The binder covered a largely helical surface of the MPN domain-containing protein, where a strip of leucines, isoleucines and alanines ran between charged side chains. The structures and outcomes reported here are all predictions, with no experimental measurement behind them.

Target sequence: MKRTQDLKAQYQLQMDEEGILLAAATILEQRLQRQGRIHSPDQAGDYLIARCAHLPHEVFGVVFLDTKHHILATEHLFFGTIDGCEVHPRVVAKRALDLNAAAVILFHNHPSGNPEPSNADQQITDRLTQALALLDIRVLDHLVIGGRQHTSLAARGWS

Starting sequence of the 80-residue minibinder: SAEAERRMLARVKMMTQYILDLFEYAGKQNLLDRELYEEIKGLLELGLRKAKTAARKKTYRQAIARLEELWEEFERRMAQ

The predicted pose of the binder on its target:
Amino acid sequence: MKRTQDLKAQYQLQMDEEGILLAAATILEQRLQRQGRIHSPDQAGDYLIARCAHLPHEVFGVVFLDTKHHILATEHLFFGTIDGCEVHPRVVAKRALDLNAAAVILFHNHPSGNPEPSNADQQITDRLTQALALLDIRVLDHLVIGGRQHTSLAARGWS
Amino acid sequence: SAEAERRMLARVKMMTQYILDLFEYAGKQNLLDRELYEEIKGLLELGLRKAKTAARKKTYRQAIARLEELWEEFERRMAQ
Repeated sequence: MKRTQDLKAQYQLQMDEEGILLAAATILEQRLQRQGRIHSPDQAGDYLIARCAHLPHEVFGVVFLDTKHHILATEHLFFGTIDGCEVHPRVVAKRALDLNAAAVILFHNHPSGNPEPSNADQQITDRLTQALALLDIRVLDHLVIGGRQHTSLAARGWS
Repeated sequence: SAEAERRMLARVKMMTQYILDLFEYAGKQNLLDRELYEEIKGLLELGLRKAKTAARKKTYRQAIARLEELWEEFERRMAQ
């Protein structure tokens, strides 16, 4: 055992309440990222509600999946409203390639609690689908999270 | 200060609910085990011991009780 690991254990025992809560959340997040899978819009919705329903601001993120739909990573890549051209396909593509992802699920939350998709949501979904298709990476869905509700663009007939 | 306590209480409520949501989802995915349950419970119990107000302590106690319910539901389902 290295001295650095012993110091980390001692430091964790000195955590304040914020650090304790973050440690618990991190352990669970890591369990889900290593062993979790997504095979349906309902599973994706449940997962993403857990990951982002509590956020006080709008976040756009990506769930990166392997060929068997295991979760490789869940990343919040852009912050702020989608309609401001803040989502850049090259950033998503780079992360997908770095992770060897075969597929992605797009998501964002509405702090208002309204899970209704906008035209901007459809437009960015189309743009990312076209960009990632060149790399043989599929966009499976885009989920809009509003509070404890979700809307799947794929279930609404997006294609 | 009272303002700082209101912010901290809100943060504790938000984070404990987030932890419970993740734990519940992990249960639905059959990713729970006793070691994980005891680790999360131990951290929430540590938070309870460090909390300095009755309101924050109440929040931790409620979260621990809910975690125990989720774990028992998981065990019951896995016994089927």

The binder's first helix lay across target L21, A25 and L28 and reached target A50 and H54. Its second helix covered target I20, A24 and I27, the loop between them met target R31, and its third helix touched target E17. Each step made replacements in the baseline, the best binder so far, and was judged against it.

Step 1 combined V12Y and K50Y, and predicted affinity was essentially unchanged. Binder Y12 kept the contact with target L21 and added E17 and E18. Binder Y50 lay against target D16 and I20 but lacked the lysine's hydrogen bond to the target M15 backbone. These changes may have offset each other, and neither replacement was kept.

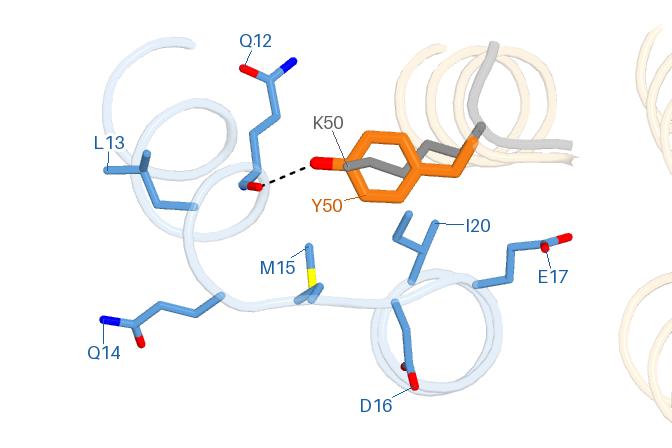
K50Y near target M15, D16 and I20, with the old side chain in gray, the new one in orange and target residues in blue. Each close-up shows one of several predicted models, with close polar atoms joined by dashes; only those that persist from model to model count as bonds in the text.

Step 2, N30D with T53S, came out about level by the score. Both positions lay in binder loops and had no lasting contact with the target before or after, which probably explains the indifference. The starting design remained the baseline.

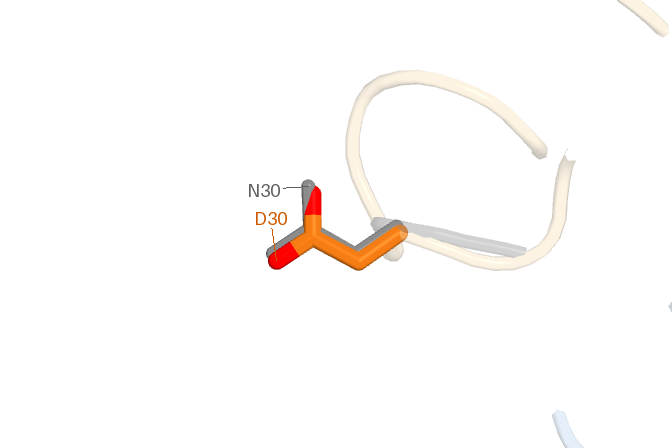
N30D, with no target residue near enough to be shown.

In step 3, R11Y and M14R increased predicted affinity. On the binder's first helix, Y11 gave up the arginine's salt bridge to target E18 but rested against both E18 and L21, while binder R14 touched target H54 as the methionine had. An aromatic ring covering a leucine is a plausible benefit, although the two effects were not separated. Both replacements entered the baseline.

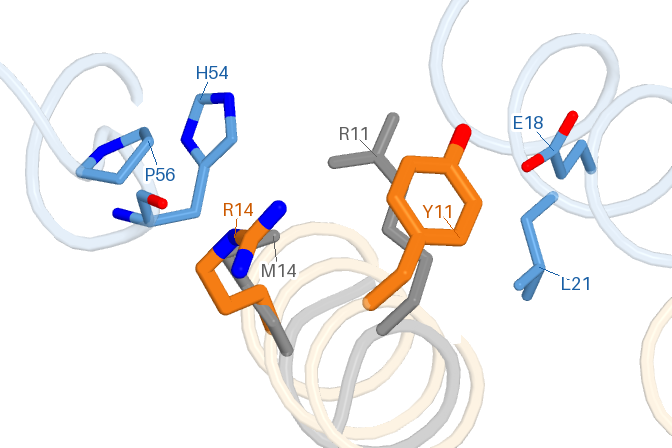
R11Y and M14R with target E18, L21, H54 and P56.

Step 4 paired D21Y with K50V and gave a predicted loss. Binder Y21 spread over target I49, A50 and A53, but a hydrogen bond took the place of the salt bridge to target R148. Binder V50 touched target I20 and could not make the lysine's hydrogen bonds to the target backbone at L13 and M15. The added nonpolar contact may not have repaid these polar losses, and the pair was dropped.

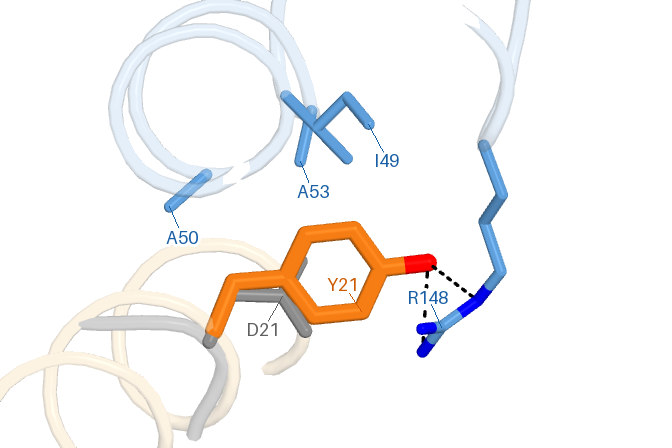
D21Y beside target I49, A50, A53 and R148.

With L22A and K50I in step 5, the modelled interaction became weaker. Binder A22 still met target L28 but no longer reached A50, and binder I50 exchanged hydrogen bonds to the target backbone for contact with target D16, E17 and I20. Either replacement could have been responsible, and neither was retained.

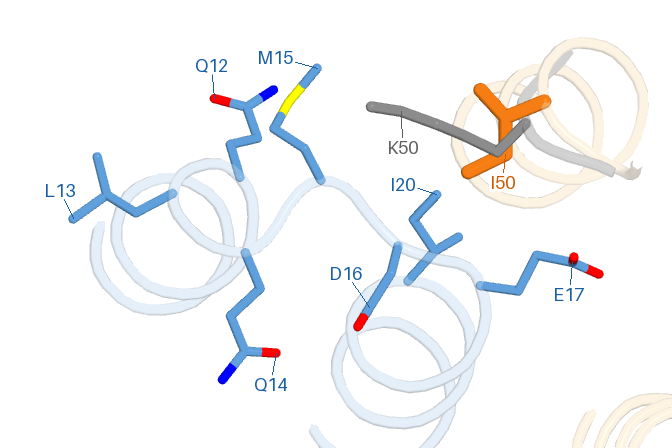
K50I alongside target M15, D16, E17 and I20.

Step 6 introduced I19V and G47Q, which together were superior by the score and were carried forward. The smaller binder V19 stayed on target A24 and A25 while withdrawing from L21 and L28. On the binder's second helix, where glycine had only grazed the target, Q47 lay against target E17 and I20 and hydrogen-bonded to the E17 backbone. Filling that space may have helped, but neither replacement was tested alone.

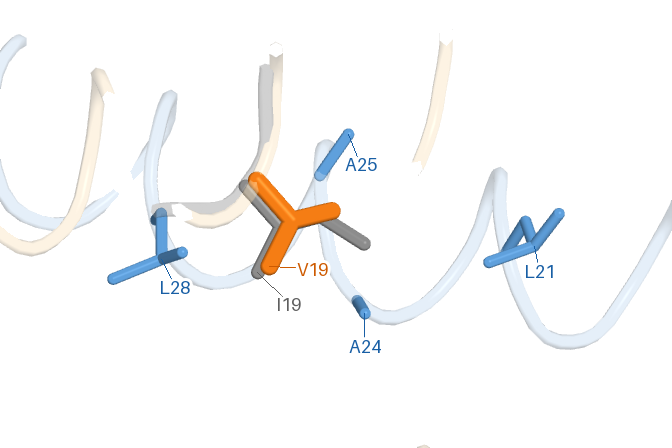
I19V facing target L21, A24, A25 and L28.

Step 7 tested R14H alone, and predicted affinity decreased sharply. In the baseline, binder R14 extended along target H54 to P56, whereas histidine met only H54. A long, flexible, positively charged side chain may suit this edge better than a short ring, though the contact change was small for so large an effect. Arginine stayed.

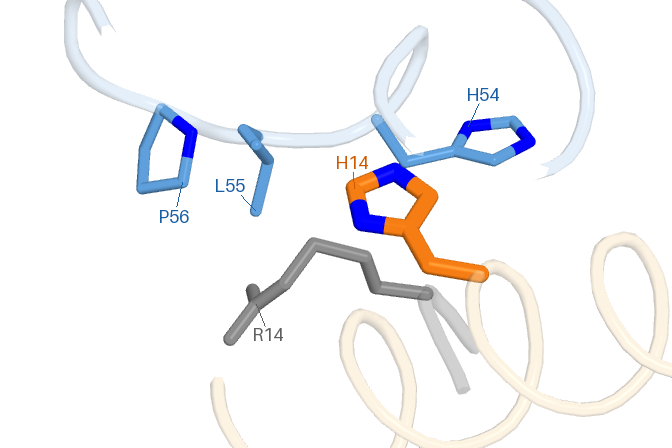
R14H next to target H54, L55 and P56.

I40V, in step 8, left the modelled interaction about as strong as before. Shorter by one carbon, the valine on the binder's second helix held on to target L28 but lost A24 and I27. Those contacts apparently mattered little, and the baseline kept its isoleucine.

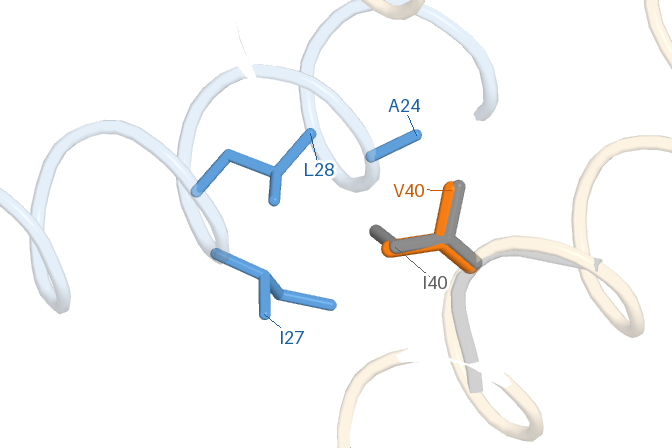
I40V opposite target A24, I27 and L28.

Step 9, E35S, brought neither a predicted gain nor a loss and was not adopted. Neither side chain engaged the target consistently from this position on the binder's second helix, so the charge probably contributed little.

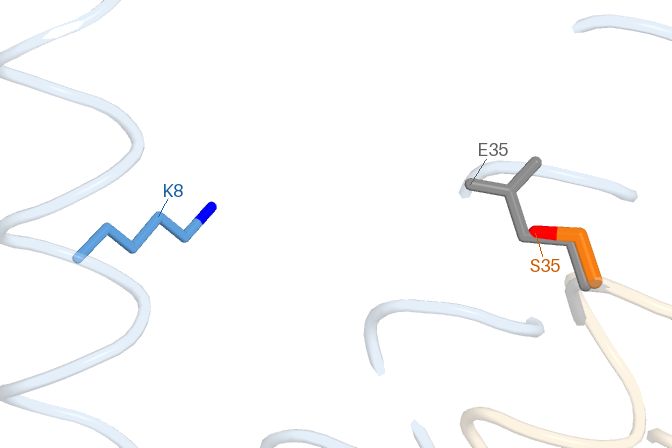
E35S shown with target K8.

Step 10 made L46R, and predicted affinity held steady. Binder R46 touched target I20 as the leucine had, presumably through the nonpolar stem of its side chain. Binder Q47 lost its hydrogen bond to the target E17 backbone at no evident cost. The baseline was unchanged.

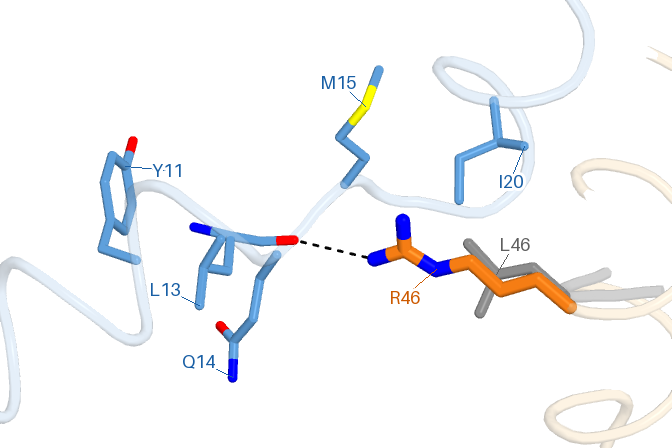
L46R near target L13, M15 and I20.

In step 11, L22Y made the modelled interaction much weaker. Binder L22 had sat among target A25, L28 and A50. The tyrosine reached further, to target E29, L32, Y47 and R51, but neighbouring binder Y18 lost its hydrogen bond to target R51 and its packing against E29. The larger, more polar ring probably crowded the site, and it was discarded.

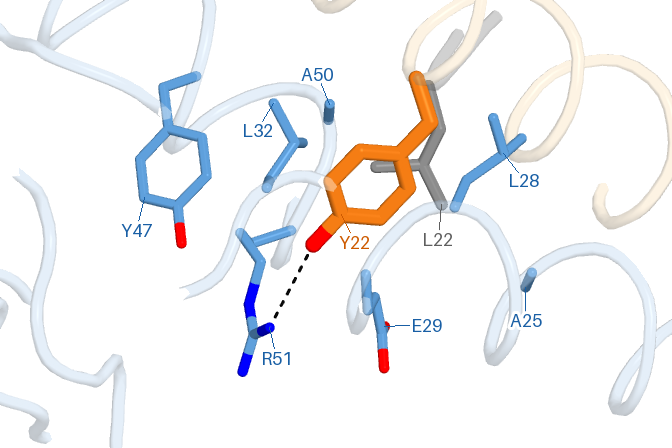
L22Y among target A25, L28, E29, L32, Y47, A50 and R51.

Step 12 combined L22I with Q47F and was far inferior by the score. Binder I22 touched target L28 and L32 but left A25 and A50, suggesting that branching close to the backbone fitted poorly. Binder F47 retained target I20 but lost both the packing and the hydrogen bond at E17. The cost could not be divided between the replacements, and both were rejected.

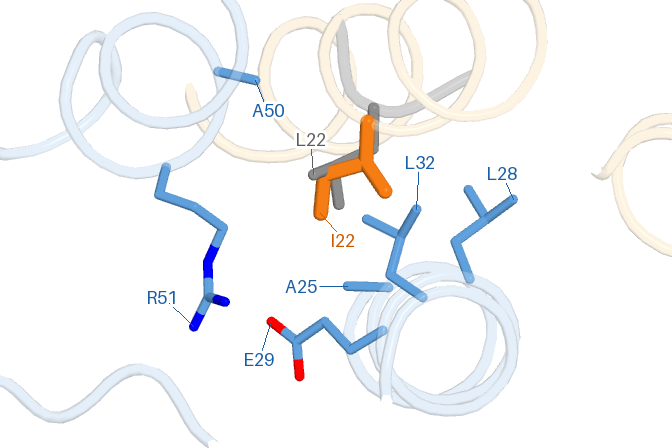
L22I with target A25, L28, L32 and A50.

Y18E and K50Y followed in step 13 and decreased predicted affinity. Binder Y18 had spanned target A25, E29, R51 and H54, hydrogen-bonding to E29 and R51. The glutamate engaged only target H54, and its charge may have been unwelcome near target E29. Binder Y50 found no stable contact where the lysine had been marginal already. Neither was kept.

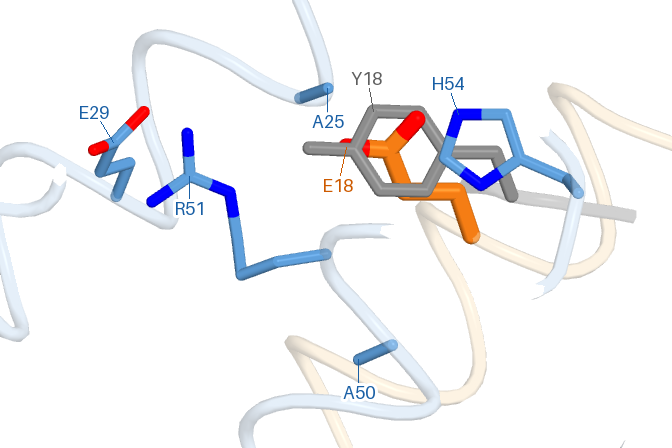
Y18E near target A25, E29, R51 and H54.

Step 14, Y18W with D33E, produced a large predicted loss and was set aside. In the binder's loop, E33 preserved the salt bridge to target R31. Binder W18 hydrogen-bonded to target H54 and the A50 backbone instead of E29 and R51, and binder Y11 came away from target L21. The bulky indole seems the likelier cause, although it was not tested separately.

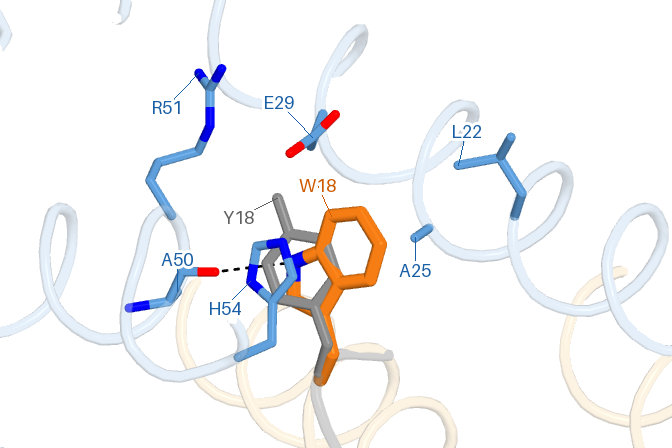
Y18W among target L22, A25, E29, A50, R51 and H54.

After Q17S and L22S in step 15, the modelled interaction was far weaker, so the baseline stood. Binder Q17 had only brushed target R148, and its replacement made no regular contact. Binder S22 kept target L28 but lost A25 and A50. A small polar side chain probably served this nonpolar site poorly, though a contribution from Q17S could not be excluded.

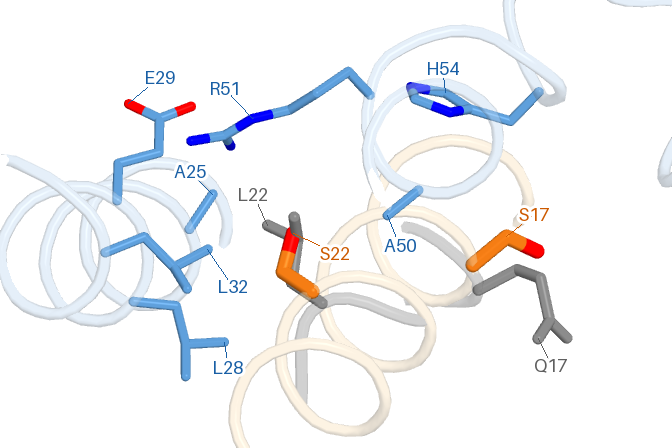
L22S and Q17S with target A25, L28, A50 and H54.

Step 16 tested Y25F alone and yielded a predicted gain, giving a new baseline. Without its hydroxyl, the ring on the binder's first helix remained against target L32, D46 and Y47, though it left A50. Nearby, binder K28 formed a salt bridge with target D46, and binder Q29 hydrogen-bonded to the target R37 backbone. Removing a polar group may have let the ring settle more favorably; the new polar contacts had also appeared in inferior designs and were unlikely to be the whole explanation.

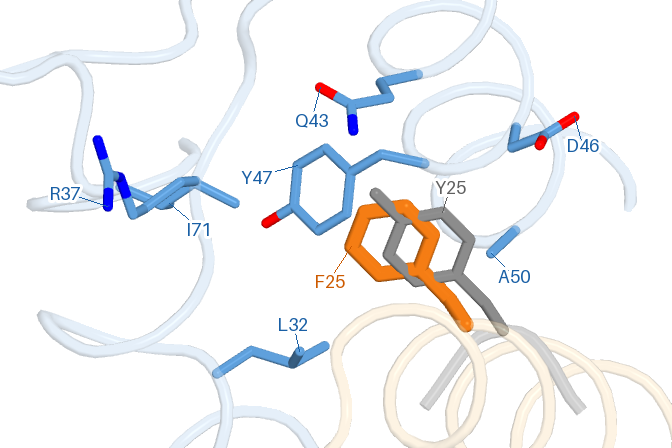
Y25F beside target L32, R37, D46, Y47 and A50.

Step 17 paired Y18S with V19L, and predicted affinity scarcely moved. Binder S18 lost the hydrogen bonds to target E29 and R51 but made one to the A50 backbone and still touched H54. Binder L19 added target L28 to its contacts with A24 and A25. Either the leucine compensated or the tyrosine was more dispensable than its contacts suggested. The pair was not adopted.

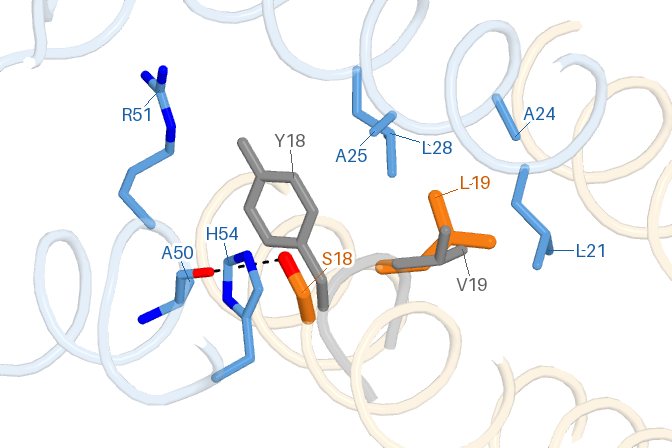
Y18S and V19L with target A24, A25, L28, A50, R51 and H54.

The best design overall came from step 16. It carried R11Y, M14R, I19V, Y25F and G47Q and was far superior to the starting binder by the score, with a confidently predicted interface.

Final sequence: SAEAERRMLAYVKRMTQYVLDLFEFAGKQNLLDRELYEEIKGLLELQLRKAKTAARKKTYRQAIARLEELWEEFERRMAQ

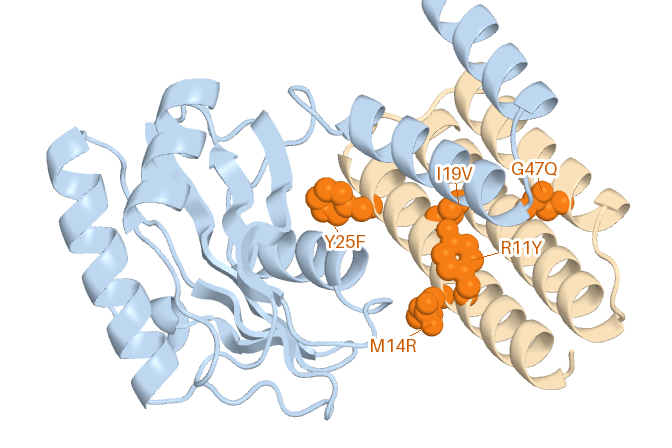
The final complex, with the target in pale blue, the binder in pale orange and side chains that differ from the start as orange spheres.

Against this target, the predictions favored closely fitted nonpolar side chains along the strip from target I20 to L32. Leucine at binder position 22 was the clearest preference: tyrosine alone caused a large predicted loss, and every pair containing alanine, isoleucine or serine there was inferior. Phenylalanine was preferred to tyrosine at binder position 25, against target L32 and Y47, and arginine to histidine at binder position 14, beside target H54. Binder Y11 with R14, and V19 with Q47, were favored as pairs. Binder position 18 accepted tyrosine, or serine alongside L19, while positions 35, 40 and 46 tolerated the replacements tried.

Around that core, the favored design held salt bridges from binder D21, K28, D33 and R56 to target R148, D46, R31 and E17, respectively. The predictions argued against resizing binder L22 and, on the evidence of paired replacements only, against glutamate or tryptophan at binder position 18, tyrosine at 21, phenylalanine at 47, and valine or isoleucine at 50. They gave no support to adding bulk merely to touch more of the target.